Redesigning a Minibinder Against a Multi-Ubiquitin Domain-Containing Protein

Let's begin with the surface the binder covers. Our target is a bacterial multi-ubiquitin domain-containing protein, and the covered patch is made of strands and the loops beside them. Greasy side chains lie in the middle, with lysines towards one side and glutamates towards another. Nothing here has been tested at the bench: the structures and the verdicts on binding all come from a model.

The target sequence: MKQHNDDKCKPNQNVKVLLNGDKVKIKSGTYIVSDLKASLGTPSDYELEIVKDGELIPLSDNDEITICGKEVFISHVKCGGSS

The starting binder, 72 residues long: GDDDDDDDDGDIVEELRRQARNARFLRNLRRKLRHSSGRSRRQLRIIIRKMIRFLRKHGFTELVEKLEAILA

Backbone model:
Amino acid sequence: MKQHNDDKCKPNQNVKVLLNGDKVKIKSGTYIVSDLKASLGTPSDYELEIVKDGELIPLSDNDEITICGKEVFISHVKCGGSS
Amino acid sequence: GDDDDDDDDGDIVEELRRQARNARFLRNLRRKLRHSSGRSRRQLRIIIRKMIRFLRKHGFTELVEKLEAILA
């Protein structure tokens, strides 16, 4: 019986998201951001942001985020990194 | 086998189209680019060009022009 839970998607499903304009396949569900970076294939020392309602929201490595598919991410080197 | 087709592109492109129609997204992207420098700025410009490519491929020329204005 479905739960009428409109704010959640089914976890552990193969979904696609956009990272830096590229398609990336990952499992849906709740991630610690450091694990999400690994799943997206972006280096752990890059800045990762999610686009929500036009806001670019920076994600800290110890944050949690739920992935349902169709998310738009931007990742790039952090400003002021070493040379 | 492992050959997933491009049918899912529509969902991802539609989400990018939704964000690119959002004036807040365009302002925030412009601000982010303006506050960036060096390697991060070059990466952001590449990211925006990839978004432009996706939108143009799917016929969203008006949104492409808006993103190109950010790069100018």
């Amino acid at each position: 019986m479905k739960q009428h839970n409109d704010d959640k998607c089914k976890p552990n499903q193969n979904v696609k998201v956009l990272l830096n304009g590229d398609k990336v396949k990952i499992k849906s569900g709740t991630y610690i951001v450091s694990d999400l970076k690994a799943s997206l294939g972006t280096p752990s020392d890059y800045e990762l942001e999610i686009v929500k309602d036009g806001e670019l929201i920076p994600l800290s490595d110890n944050d949690e985020i739920t992935i349902c598919g169709k998310e738009v991410f931007i990742s790039h080197v952090k400003c002021g990194g070493s040379s | 086998g492992d050959d997933d087709d491009d049918d899912d592109d529509g969902d991802i492109v539609e989400e990018l189209r939704r964000q690119a129609r959002n004036a807040r997204f365009l302002r925030n992207l412009r601000r982010k680019l303006r506050h960036s420098s060096g390697r991060s700025r070059r990466q952001l410009r590449i990211i925006i060009r990839k978004m432009i490519r996706f939108l143009r491929k799917h016929g969203f020329t008006e949104l492409v022009e808006k993103l190109e204005a950010i790069l100018a």

On the target, Leu18, Val51, Leu56, Val72 and Ile74 supply the grease; Lys16, Lys23 and Lys70 are basic, and Glu47, Glu49 and Glu55 acidic. The binder sets Asp8, Asp9 and Asp11 of helix 1 near those lysines, and Arg24 and Lys32 of helix 2 near the glutamates. Helix 3 covers the edge around the target's Tyr46, His76 and Val77. Each round tries one or two swaps on the baseline, the best design so far.

Round 1. We start on helix 3 with Ile47 to Thr. Its predicted effect on binding, judged against the baseline, is neutral. Ile47 touches the target's Asn20 and Ile74; Thr47 gives up Ile74 but hydrogen-bonds to Asn20. Perhaps the new polar contact makes up for the lost greasy one. The baseline stays.

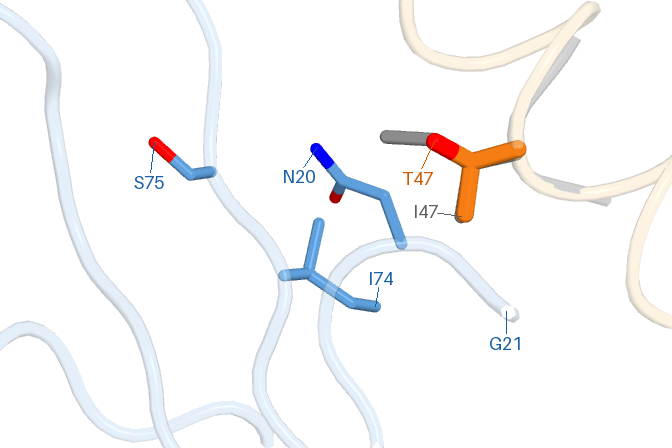
Ile47 to Thr in close-up, old side chain gray, new one orange, and target residues Asn20, Gly21, Ile74 and Ser75 blue. Dashes in these pictures mark polar contacts in a single prediction; a bond that most other predictions lack is treated as absent in the text.

Round 2. Now helix 4, with Glu65 to Arg. The binder bearing this swap is predicted to perform like the baseline. Neither side chain has a steady contact with the target, so even a full reversal of charge probably goes unnoticed there. The baseline stays.

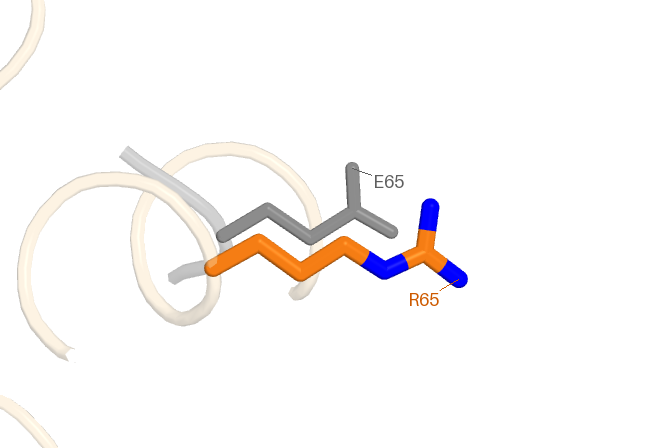
Glu65 to Arg in close-up, with no target residue near enough to be drawn.

Round 3. Two swaps on helix 2: Leu29 to Glu and Lys32 to Arg. Binding is modelled for the pair, which hurts it badly. In the baseline, Leu29 lightly touches the target's Leu56 and Ile74, while Lys32 forms salt bridges with Glu47 and Glu49 and hydrogen-bonds to His76. With both swaps, the model can't place the complex confidently, so there are no new contacts to read. A likely culprit is Glu29, which brings negative charge to a greasy spot near target glutamates, but the swaps were not separated. The baseline stays.

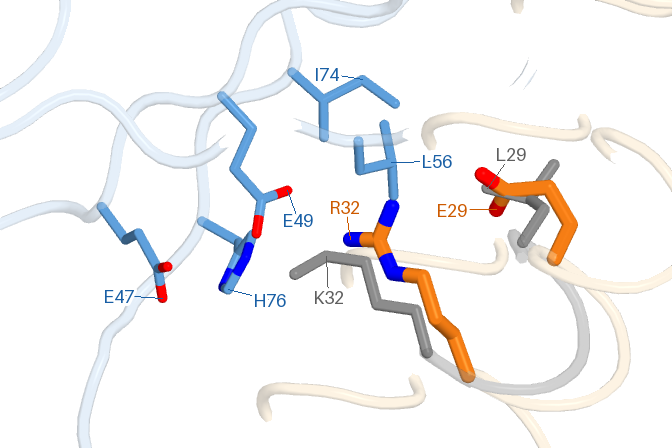
Leu29 to Glu and Lys32 to Arg in close-up, with target residues Glu47, Glu49, Leu56, Ile74 and His76.

Round 4. Asn28 to Leu on helix 2, together with Gln43 to Asn on helix 3. The predicted consequence for complex formation is a loss. Asn28 hydrogen-bonds to the target's Glu55 and to the backbone of Gly54; Leu28 merely rests against Glu55. Gln43 bonds to Tyr46 and to the backbone of Val77, and the shorter Asn43 keeps only the Val77 bond. Lost hydrogen bonds are the probable reason, though we can't say which swap matters more. The baseline stays.

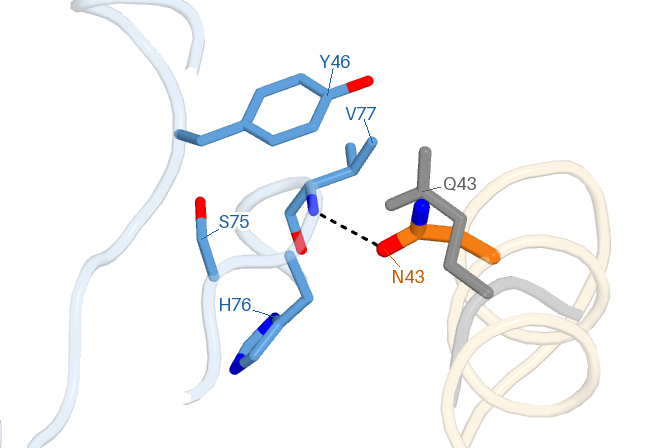
Gln43 to Asn in close-up, with target residues Tyr46, Ser75, His76 and Val77.

Round 5. In the loop after helix 1, we try Asn22 to Ser. Introducing it is predicted to keep the binder's affinity for the target. Asn22 hydrogen-bonds to the backbone of the target's Asp53; the smaller Ser22 loses that bond and just grazes Gly54. The bond seems to be worth little here. The baseline stays.

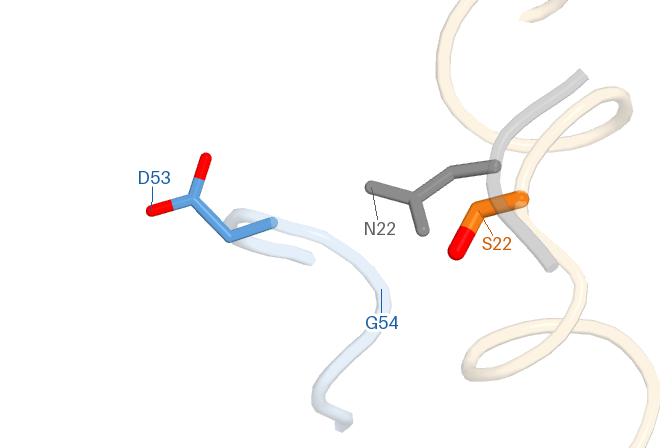
Asn22 to Ser in close-up, with target residues Asp53 and Gly54.

Round 6. Arg24 to Lys on helix 2 joins Lys50 to Val on helix 3. The expected effect on binding, against the baseline, is neutral. Lys24 loses Arg's hydrogen bond to the backbone of the target's Asp53 but keeps the salt bridge with Glu55, which may be what counts. Val50 trades a salt bridge with the target's Asp22 for contact with Gly21. The baseline stays.

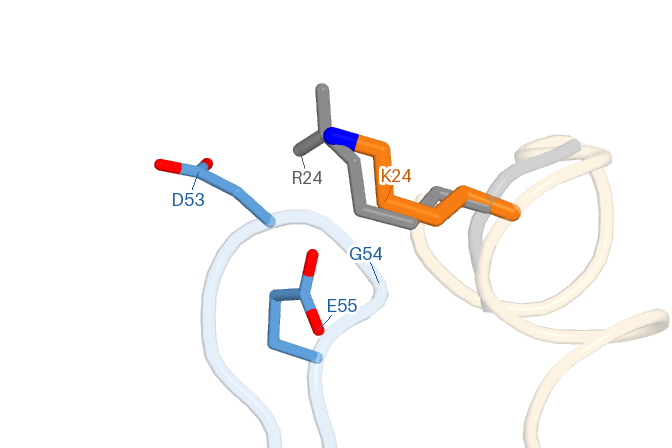
Arg24 to Lys in close-up, with target residues Asp53, Gly54 and Glu55.

Round 7. Gln19 to Lys on helix 1, paired with Ile47 to Leu on helix 3. The binder bearing both is predicted to underperform the baseline. Gln19 touches the target's Val51 and hydrogen-bonds to the backbone of Gly54; Lys19 loses that bond and lies against Val51 and Val72. Leu47 keeps Ile47's contacts with Asn20 and Ile74. Suspicion falls on Lys19, a charge set against two valines, but the pair was not split. The baseline stays.

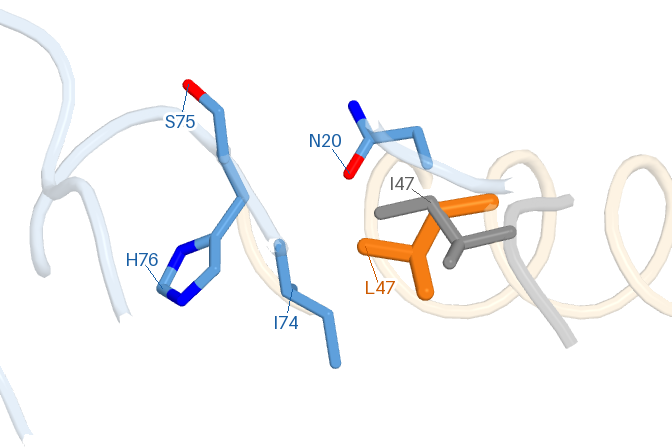
Ile47 to Leu in close-up, with target residues Asn20, Ile74, Ser75 and His76.

Round 8. The same helix 1 position again, now Gln19 to Ile, with Lys50 to Asn on helix 3. Modelled binding is neither helped nor hurt. Ile19 also loses the bond to Gly54 and also meets the target's Val51 and Val72, this time as grease on grease. Asn50 swaps the salt bridge with Asp22 for a hydrogen bond to the backbone of Asn20. Gains and losses may simply cancel. The baseline stays.

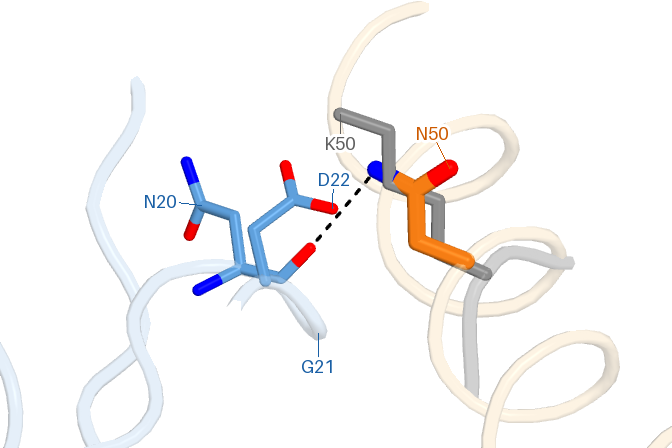
Lys50 to Asn in close-up, with target residues Asn20, Gly21 and Asp22.

Round 9. Asp8 to Ser on helix 1, plus Ile47 to Val on helix 3. The predicted consequence for complex formation is no difference. Ser8 loses the salt bridge with the target's Lys16, but neighbouring Asp9 picks one up, which probably softens the change. Val47 still touches Asn20 and Ile74. The baseline stays.

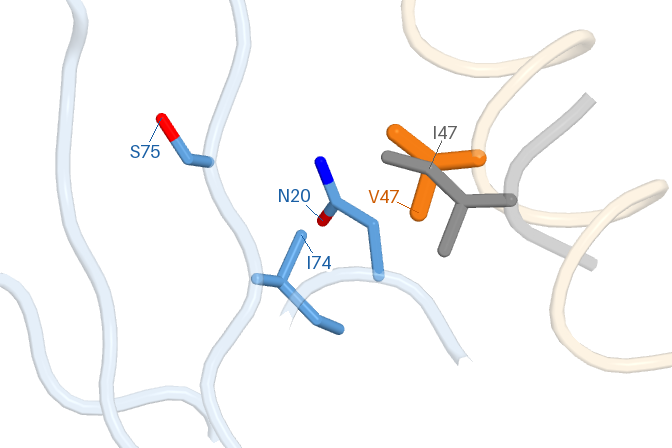
Ile47 to Val in close-up, with target residues Asn20, Ile74 and Ser75.

Round 10. Further along helix 1, Asp11 to Ala. Introducing it is predicted to leave the binder's affinity for the target unchanged. Asp11 lies against the target's Lys70 without a listed salt bridge, and Ala11 still touches that lysine. The negative charge here appears dispensable. The baseline stays.

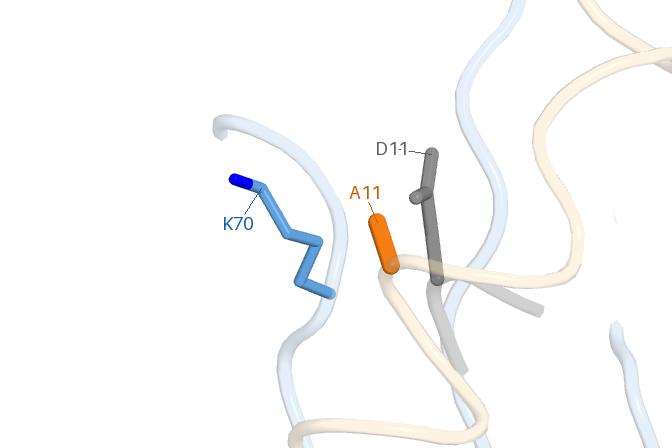
Asp11 to Ala in close-up, with target residue Lys70.

Round 11. Asp4 to Asn near the front of the chain, with Lys50 to Ala on helix 3. The computed effect on binding, against the baseline, is neutral. Residue 4 has no steady target contact before or after. Ala50 gives up the salt bridge with the target's Asp22 and touches Gly21 instead, so that salt bridge probably adds little. The baseline stays.

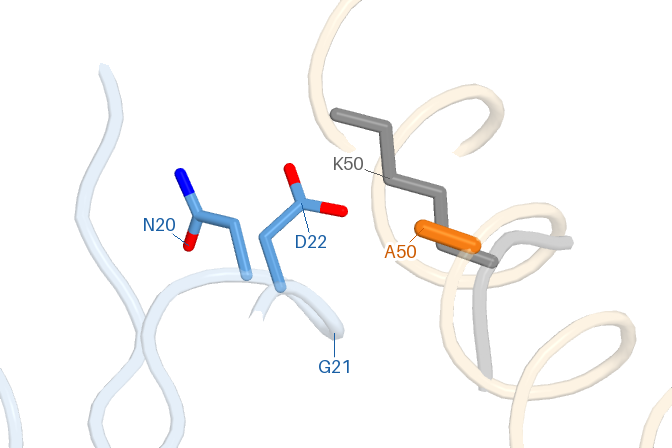
Lys50 to Ala in close-up, with target residues Asn20, Gly21 and Asp22.

Round 12. Two swaps on helix 1: Leu16 to Phe and Gln19 to Ile. The binder bearing both is predicted to outperform the baseline. Leu16 touches only the target's Leu18, whereas the larger Phe16 reaches Val72 as well. Ile19 again trades the Gly54 bond for contact with Val51 and Val72. More greasy contact is the likely reason; Phe16 was not tried alone, so the credit is shared. This design becomes the new baseline.

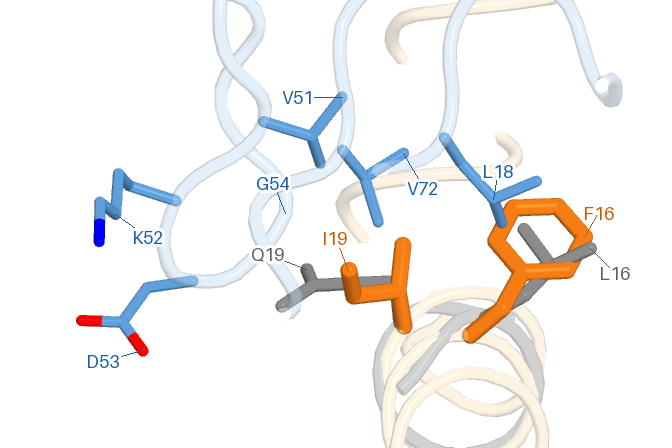
Leu16 to Phe and Gln19 to Ile in close-up, with target residues Leu18, Val51, Lys52, Asp53, Gly54 and Val72.

Round 13. Back to helix 1 for Asp11 to Gln. Binding is modelled for this swap, which neither helps nor hurts. Gln11 keeps the contact with the target's Lys70 but not the charge, which again looks unnecessary. The baseline stays.

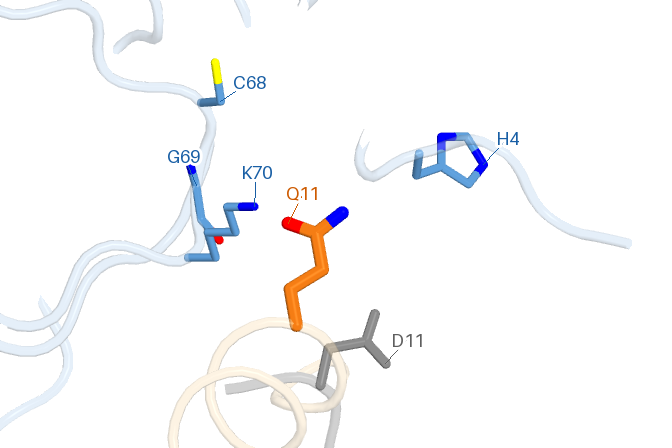
Asp11 to Gln in close-up, with target residues His4, Cys68, Gly69 and Lys70.

Round 14. Phe16 to Met on helix 1, with Phe25 to Tyr on helix 2. The predicted consequence for complex formation is a loss. Met16 still meets the target's Leu18 but no longer Val72. Tyr25 keeps Phe25's neighbours, Val51, Gly54 and Leu56, while adding a polar hydroxyl. The missing Val72 contact is a plausible cause, though Tyr25 can't be cleared. The baseline stays.

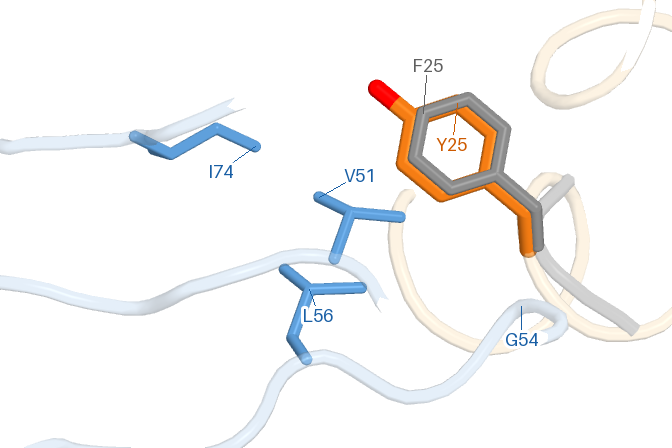
Phe25 to Tyr in close-up, with target residues Val51, Gly54, Leu56 and Ile74.

Round 15. Arg24 to His on helix 2, with Phe54 to Trp on helix 3. Introducing the pair is predicted to lower the binder's affinity for the target sharply. Arg24 hydrogen-bonds to the backbone of the target's Asp53 and rests on Gly54; His24 loses the bond and only brushes Gly54. Trp54 keeps Leu18 and adds Lys23. The weaker grip of His24 may contribute, but the contacts don't fully explain so large a drop, and the swaps were not separated. The baseline stays.

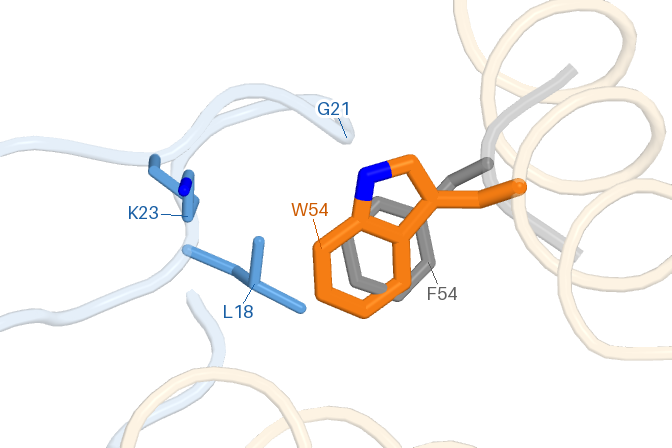
Phe54 to Trp in close-up, with target residues Leu18, Gly21 and Lys23.

Round 16. On helix 3, Ser40 to Met. The predicted effect on binding, judged against the baseline, is an improvement. Ser40 makes only slight contact with the target's Val77 and Cys79; the longer, greasier Met40 settles against His76 and Cys79. Nearby Arg39 also gains a hydrogen bond to Tyr46. Added greasy contact is the likely reason, and here the swap stands alone. This design becomes the baseline.

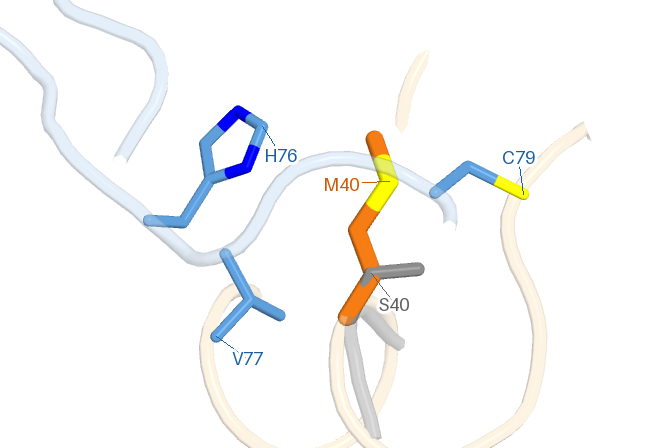
Ser40 to Met in close-up, with target residues His76, Val77 and Cys79.

The best design overall is therefore the starting binder with Leu16 to Phe, Gln19 to Ile and Ser40 to Met. It is predicted to bind better than the start, in a confidently modelled complex.

The final binder sequence: GDDDDDDDDGDIVEEFRRIARNARFLRNLRRKLRHSSGRMRRQLRIIIRKMIRFLRKHGFTELVEKLEAILA

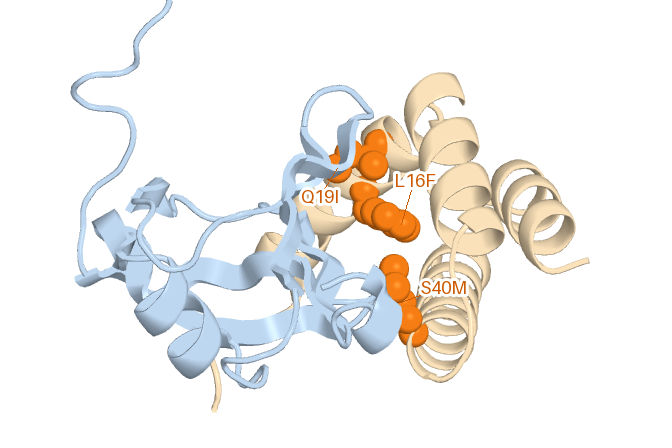
The whole final complex, target pale blue and binder pale orange, with the side chains that differ from the start as orange spheres.

So what does this target want from a binder? The predictions favor grease over its central patch: Phe at 16 and Ile at 19, facing Leu18, Val51 and Val72, though their gain came as a pair. Met at 40, over His76 and Cys79, is the clearest single lesson. Around the patch, they favor keeping polar side chains that hydrogen-bond, Asn28 and Gln43, and a basic residue at 24 near Glu55, where Arg and Lys both serve. Leu29 and Lys32 are best left alone.

Elsewhere there is freedom. Positions 11, 22 and 65 tolerate the swaps tried singly, as does 47 with Thr; 8 and 50 seem tolerant too, though their swaps always came with partners. What to avoid, with the doubt that paired swaps leave, is Lys at 19, Glu at 29, Met at 16 and His at 24.